# Side-chain changes in a minibinder against a mycobacterial protein

The target was a Mycobacteriaceae protein of the polyketide cyclase / dehydrase and lipid transport family.

Target sequence: MILLERSFAYTPLHVWGVMVDPDLWSLHTTGFRPEVGCEYRITHPAILGTRLLGTGDCTVVAADPGELLSVELVGAVREGDPARWTISHRLTAEDAATTLTTYLEGVDINDHSEKVLMRIVAESTARSAHLLGERLAKSPNANRAAPHSEQKNTPELR

Starting binder sequence: SREEAFEKTMEEFDKRFAKFDAKLEEYKARVKENGGKGQEELDAVWDEVLEFNFEFFDVLDDYRRN

Here is the predicted structure of the unmutated complex.
């Protein structure tokens, strides 16, 4: 499930360097490093209409600088099996730009509460991508290009 | 203070959370009891739930950034 696709007028390694800053993402994180096998925790408030309690145990399952960051998340729930999904951020070089594609796997699209969660994650992802563009424009390396990003978002459900 | 204003806002969201949660459960039960009749009303409640979550996370993001 593609949550976001957006282009930045920067090289993949520059986008990667800003993207792996845990302060970019809206979730509070402790211990993240962009290294396969890194285990860390996120916290978030309870999400109305879901079983989520507000903590998630994360494992980095892919970390290829300038190419791919994938994290497997196991979310604590009030009852039943833990929620499990994988969030992946792929960077693709296209001429003088880099396209970020963020996608989500493991969500049960037949479960209405999981569809609510997907919509919230998609919105959070879009906000983080906007902040990524702003941070790229402020970095010392940004002076090598005139930054301007076009945004494409493909929301699946309302 | 900034912290006091935020705490009052969070208390208001907690009350709204409980209200929407109860509404969601009520409408789910109505649809189940009526053999699926009333699904459009339940879908509208799910839309309200989604908008509540967006509003809530926007407030949290703004507080964290400032």
């Amino acid at each position: 499930m593609i949550l976001l696709e957006r282009s930045f007028a920067y090289t993949p390694l520059h986008v990667w360097g800003v993207m792996v800053d845990p302060d970019l993402w809206s979730l509070h994180t402790t211990g993240f490093r962009p290294e396969v096998g890194c285990e860390y925790r996120i916290t978030h408030p309870a999400i109305l209409g879901t079983r989520l309690l507000g903590t998630g145990d994360c494992t980095v399952v892919a970390a290829d600088p300038g190419e791919l960051l994938s994290v497997e998340l196991v979310g604590a729930v009030r009852e039943g099996d833990p929620a499990r999904w994988t969030i992946s951020h792929r960077l693709t070089a296209e001429d003088a730009a880099t396209t970020l594609t963020t996608y989500l796997e493991g969500v049960d699209i037949n479960d209405h509460s999981e569809k609510v969660l997907m919509r919230i994650v998609a919105e959070s992802t879009a906000r983080s991508a906007h902040l990524l563009g702003e941070r790229l424009a402020k970095s010392p390396n940004a002076n090598r290009a005139a930054p301007h990003s076009e945004q494409k978002n493909t929301p699946e459900l309302r | 203070s900034r912290e006091e204003a935020f705490e009052k806002t969070m208390e208001e969201f907690d009350k709204r959370f409980a209200k929407f949660d109860a509404k969601l459960e009520e409408y789910k039960a109505r649809v189940k009891e009526n053999g699926g009749k009333g699904q459009e009303e339940l879908d509208a409640v799910w839309d309200e739930v989604l908008e509540f979550n967006f509003e809530f996370f926007d407030v949290l993001d703004d507080y964290r950034r400032n």

The structures and outcomes described here were all predicted by computation, and none was measured in an experiment.

## Along the binder's second helix

The first step introduced F52L/F54K into helix 2 of the binder. Against the target, this form was predicted to perform far worse than the starting design, which remained the incumbent, or best design so far. Binder F52 had rested against L48 in a target loop, while F54 had lain across R119, I120 and E123 on a target helix. The variant could not be placed reliably on the target, so its contacts were unknown. A shorter side chain at 52 and a positive charge near target R119 were both plausible liabilities, but their effects could not be separated.

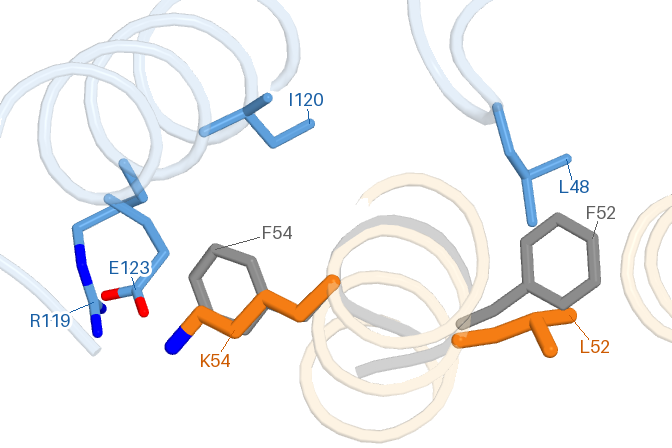
F52L/F54K is laid onto the earlier design's pose beside target L48, R119, I120 and E123, with old side chains gray, new ones orange and target residues blue. Each close-up shows one of several predicted models, with close polar atoms joined by dashes; the discussion ignores those that don't recur across predictions.

For R65S, at the end of helix 2, the predicted binding verdict was neutral, and the incumbent stayed. The arginine had touched target L131 but also sat near the positive charge of target R127. Serine made no lasting contact, so losing some packing may have offset the relief of some repulsion.

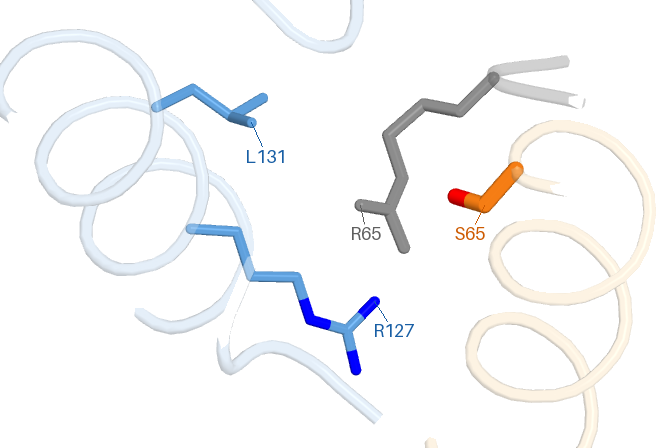
R65S is shown with target R127 and L131.

With F56Q in place, the binder was predicted to outperform the incumbent by a wide margin, and it became the new incumbent. Glutamine lay against target P45, just as phenylalanine had, and the neighboring binder residue F57 gained a contact with target H44. The slimmer, polar side chain may have let that neighbor settle against the loop, although the change in contacts was modest for so large a gain.

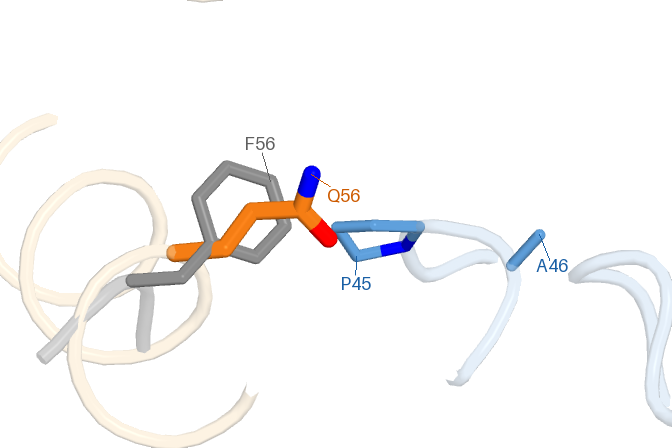
F56Q is shown with target P45 and A46.

The next step paired mutations in helices 1 and 2, F20L/D58K. This form performed better than the incumbent in the predictions, and both mutations were carried forward. Leucine at 20 preserved the hydrophobic contact with target L48. At 58, a salt bridge to target R127 gave way to a lysine close to that same positive charge, normally an unfavorable exchange. The contacts did not explain the gain, and neither mutation could be credited alone.

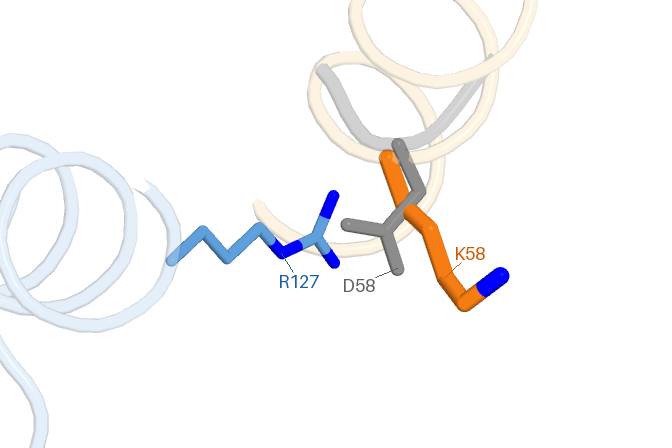
D58K is shown with target R127.

For F57V/K58S, the computed verdict was unfavorable, and the pair was set aside. Binder F57 had spanned target H44, P45, I47 and I120, whereas valine only grazed target I120 and S124. Serine at 58 replaced the like-charge pairing with a hydrogen bond to target R127. Farther along, binder D61 lost its packing against target S26, and binder R64 its hydrogen bonds to target T43. The new hydrogen bond apparently could not make up for these losses.

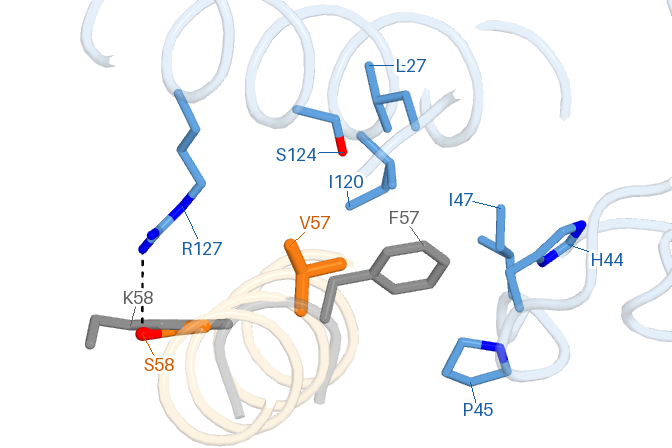
F57V/K58S is shown with target residues including H44, P45, I47, I120, S124 and R127.

Carrying K58I/L60G, the binder was predicted to underperform the incumbent, which was retained. Isoleucine removed the charge at 58 but only brushed target E123 and R127. Glycine gave up the leucine's contact with target P45. Binder Q56 gained a hydrogen bond to the backbone of target A46, while binder F57 left target H44, P45 and I47 for S26 and S124. Glycine has no side chain and tends to loosen helices, so it may have weakened the hold on the loop, though it was not tested alone.

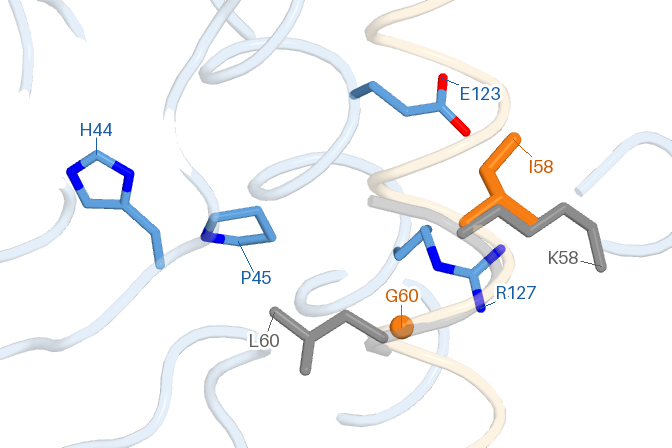
K58I/L60G is shown with target H44, P45, E123 and R127.

The Q56L/F57M form was modelled as performing far worse than the incumbent and was dropped. Where glutamine had rested on target P45, leucine made only glancing contact with P45 and A46. Methionine at 57 traded the ring's contacts with the target loop and I120 for target E123 and S124. Again binder D61 lost its packing with target S26, and binder R64 its bonds to target T43. Loosening adjacent positions from the loop together may account for the size of the loss.

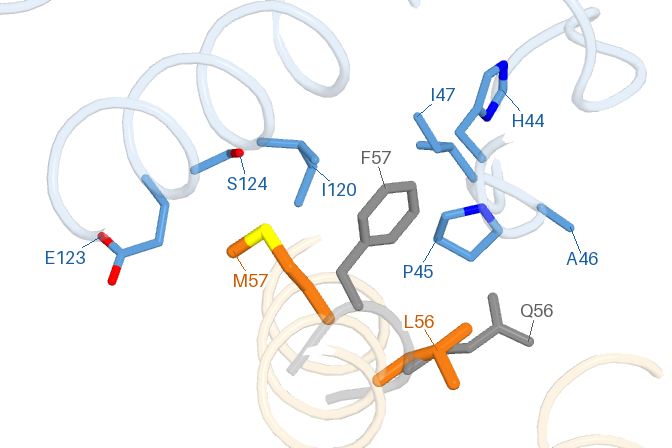
Q56L/F57M is shown with target H44, P45, A46, I47, I120, E123 and S124.

## Around target L48 and R127

For N53W, the predicted verdict was strongly unfavorable, and asparagine stayed. Binder N53 had nestled among target I47, L48 and I120 while hydrogen bonding to the backbone of L48. No dependable bound arrangement emerged for the tryptophan variant. A small amide can satisfy a backbone polar group in a tight space, and a bulky indole probably could neither fit there nor reproduce the bond.

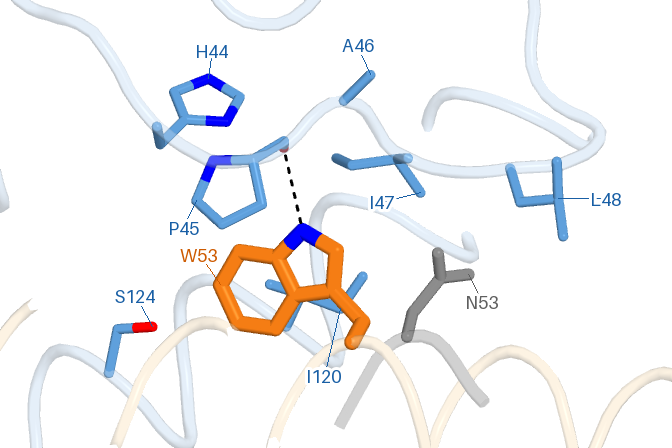
N53W is shown with the target loop from H44 to L48, plus target I120 and S124.

With K58E in place, the binder matched the incumbent in predicted binding, so lysine was kept. Glutamate turned the like-charge pairing with target R127 into a salt bridge. Exposed salt bridges often yield little because water already stabilizes the separate charges, which may be why the sign of the charge mattered so little here.

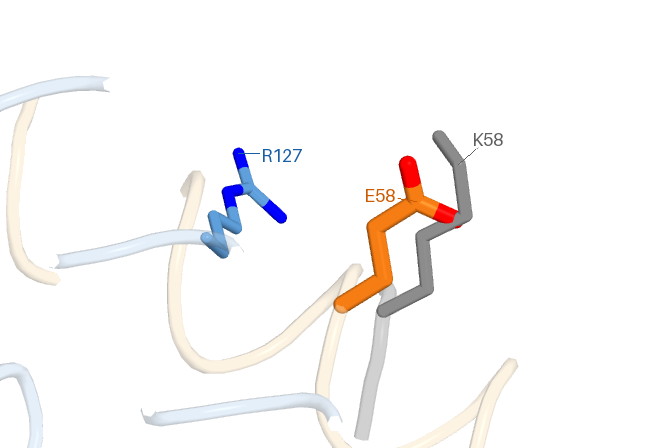
K58E is shown with target R127.

The D21N form, altered in helix 1, was predicted to perform on a par with the incumbent and was not adopted. Aspartate and asparagine both leaned against target L48. They are nearly the same shape, and this contact appeared indifferent to the charge.

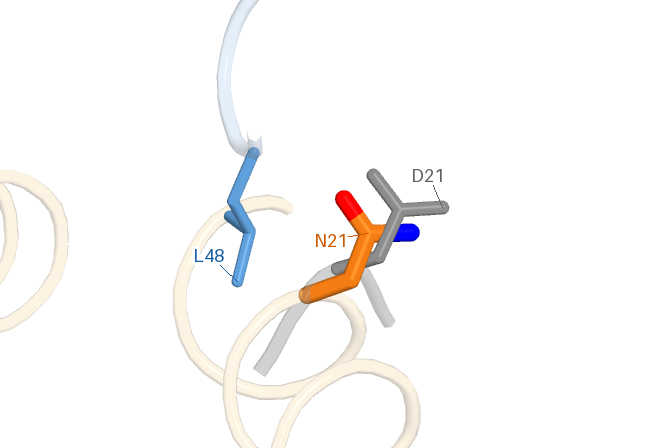
D21N is shown with target L48.

Turning to F57Y, the computed binding verdict was unfavorable, and phenylalanine remained. Tyrosine left target H44, P45, I47 and I120 to lie against target L27, E123, S124 and R127, with a hydrogen bond to S124. Binder K58 was no longer near target R127, but binder D61 lost its packing with target S26, and binder R64 its bond to the side chain of target T43. The added hydroxyl seemed to redirect the ring, gaining a polar partner at the expense of a better seat.

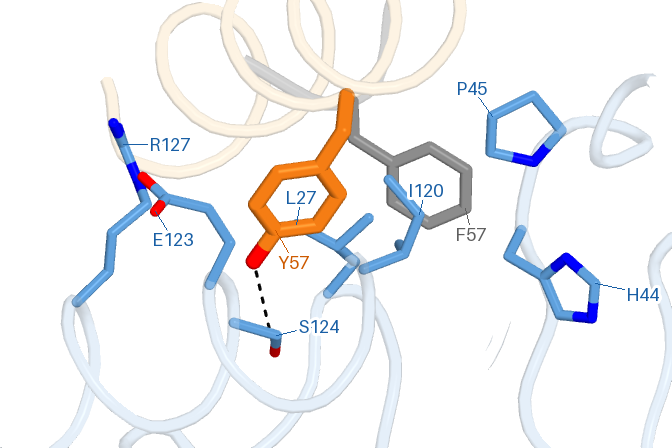
F57Y is shown with target L27, H44, P45, I120, E123, S124 and R127.

## Facing the target loop from H44 to G49

With L24F in helix 1, the binder was predicted to fall far short of the incumbent, and the mutation was discarded. Binder L24 had only skimmed target L48 and G49, and phenylalanine skimmed G49 alone. So small a change in contacts did not explain the result. One possibility was that the larger ring disturbed the packing between the binder's own helices.

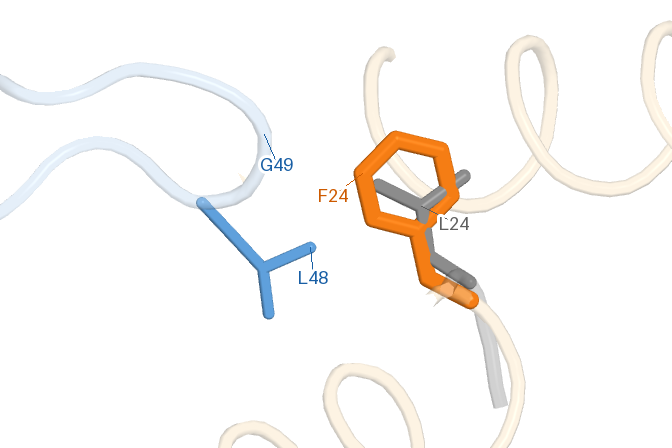
Binder mutation L24F is shown with target L48 and G49.

Against the target, the F57I form was expected to perform worse than the incumbent, and it was not kept. Isoleucine held on to target I120 but lost H44, P45 and I47. Binder R64 exchanged a backbone hydrogen bond at target T43 for one at target W25, binder D61 lost its packing with target S26, and binder K58 no longer lay near target R127. Hydrophobicity alone seemed insufficient at 57, since the shorter, branched side chain did not span the same gap.

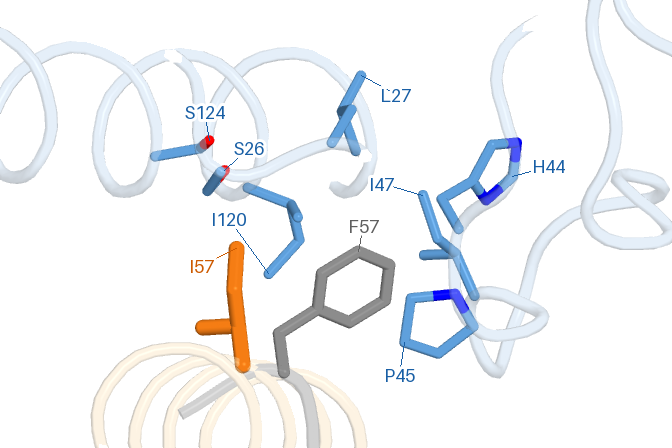
F57I is shown with target residues including H44, P45, I47 and I120.

For Q56E, the modelled verdict was unfavorable, leaving glutamine in place. Glutamate still touched target P45, but binder F57 shifted from target H44, P45 and I47 to target E123, S124 and R127. Because glutamate and glutamine are similar in size, the result suggested that a neutral amide suited this spot better than a negative charge. As with F56Q, the contacts changed at the neighboring residue.

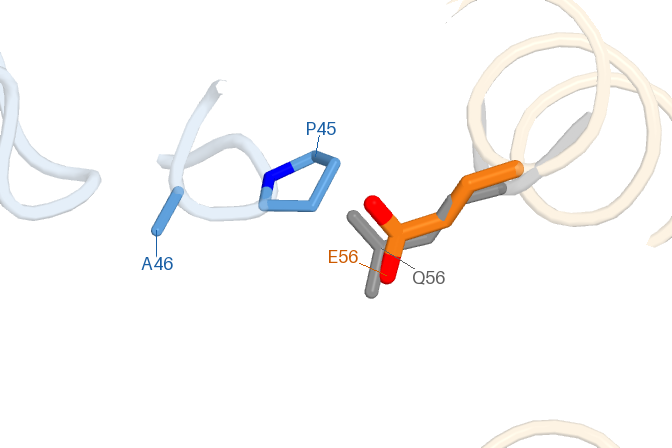
Q56E is shown with target P45 and A46.

With F17L/L50I, one mutation in each helix, the binder greatly underperformed the incumbent in the predictions, and neither was retained. Binder F17 had covered target A46, I47 and L48, while binder L50 had met target V116 and R119. The variant's position on the target was too uncertain to assign contacts. Both mutations preserved hydrophobic character, which pointed to shape: less reach at 17, different branching at 50, or both.

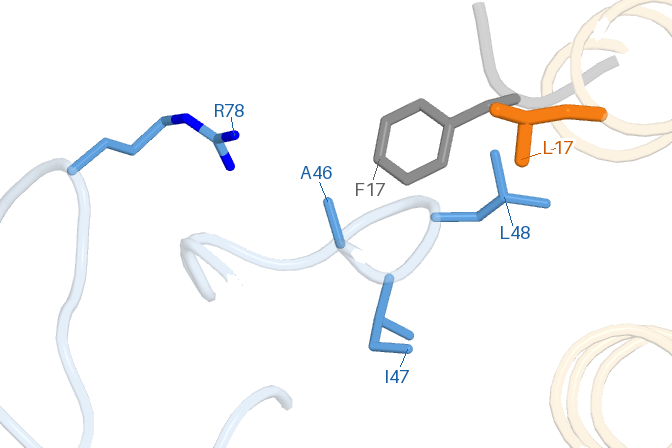
F17L is shown with target A46, I47, L48 and R78.

## Between target H44, S26 and S124

For F57R/L60A, the predicted verdict was neutral, and the incumbent stood. Of the phenylalanine's partners, arginine kept only target H44, while alanine still reached target P45 as leucine had. Binder R64 gained hydrogen bonds to the backbone of target D23 and W25. Binder L50 moved from target V116 to I120, binder F54 lost target R119, and binder K58 was no longer close to target R127. These shifts may have balanced out, and they showed that the ring at 57 was replaceable in at least this combination.

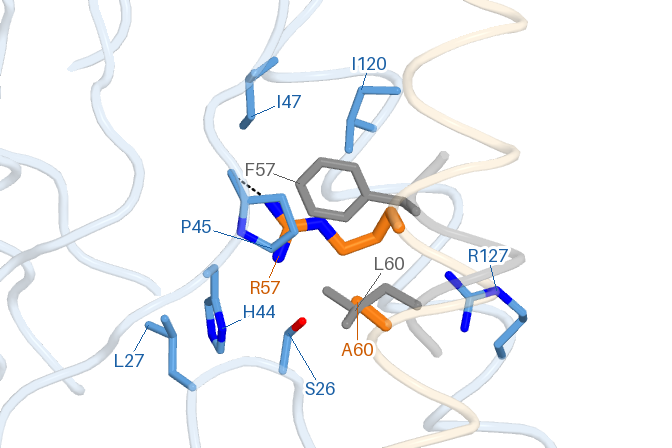
F57R/L60A is shown with target residues including H44, P45, I47, I120 and R127.

With D61E, the binder earned a favorable predicted verdict and became the incumbent. Aspartate had touched target S26 and R127, forming a hydrogen bond with the first and a salt bridge with the second. Glutamate kept both polar links and, although it no longer packed against R127, added packing and a hydrogen bond with target S124. Its extra methylene probably supplied the reach to engage another partner with the same charge.

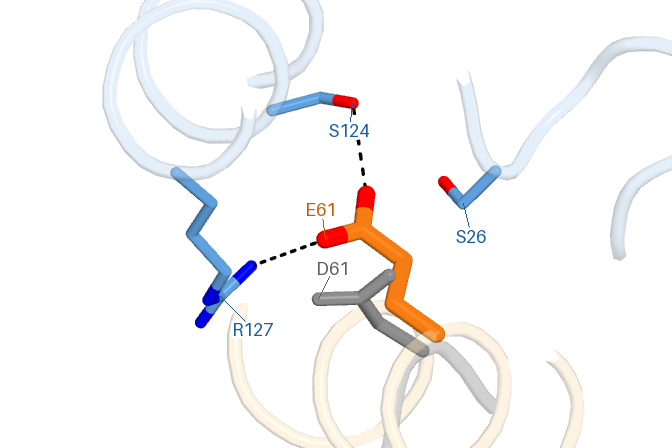
D61E is shown with target S26, S124 and R127.

## The whole interface

The best design overall carried F20L/F56Q/D58K/D61E. Its predicted binding was far better than that of the start, and its interface was modelled with confidence.

Final binder sequence: SREEAFEKTMEEFDKRFAKLDAKLEEYKARVKENGGKGQEELDAVWDEVLEFNFEQFKVLEDYRRN

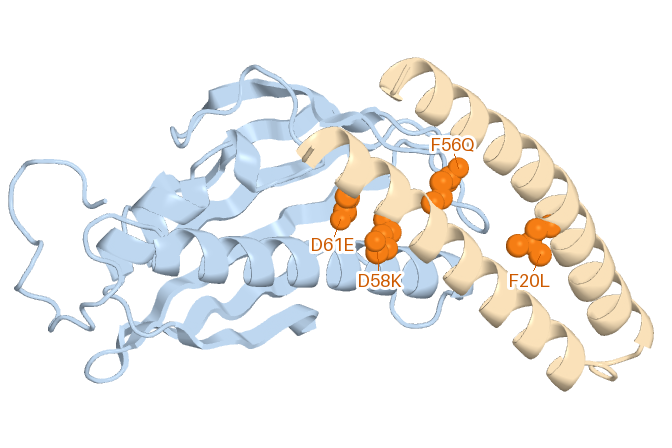
The final complex is shown with the target pale blue, the binder pale orange and the side chains that differ from the start as orange spheres.

The predictions favored a binder that held the target's H44 to G49 loop and the adjacent target helix together. Hydrophobic binder residues F17, L20, V49 and F52 surrounded target L48, while the small amide of binder N53 bonded to its backbone. Binder W46, L50 and F54 supplied large nonpolar surfaces along the target helix. The preferred side chains nearby were neutral glutamine at 56, phenylalanine at 57, and one at 60 able to touch target P45. Glutamate at 61 linked target S26, S124 and R127, with binder R64 and R65 adding hydrogen bonds beyond it. Charge mattered little in the swaps isolated at 21, 58 and 65.

The predictions disfavored bulky rings at binder positions 24 and 53, phenylalanine or glutamate at 56, and tyrosine or isoleucine at 57. They also went against paired mutations that reshaped the hydrophobic contacts at 17 and 50 or at 52 and 54, and against the pairs containing valine or methionine at 57 or glycine at 60.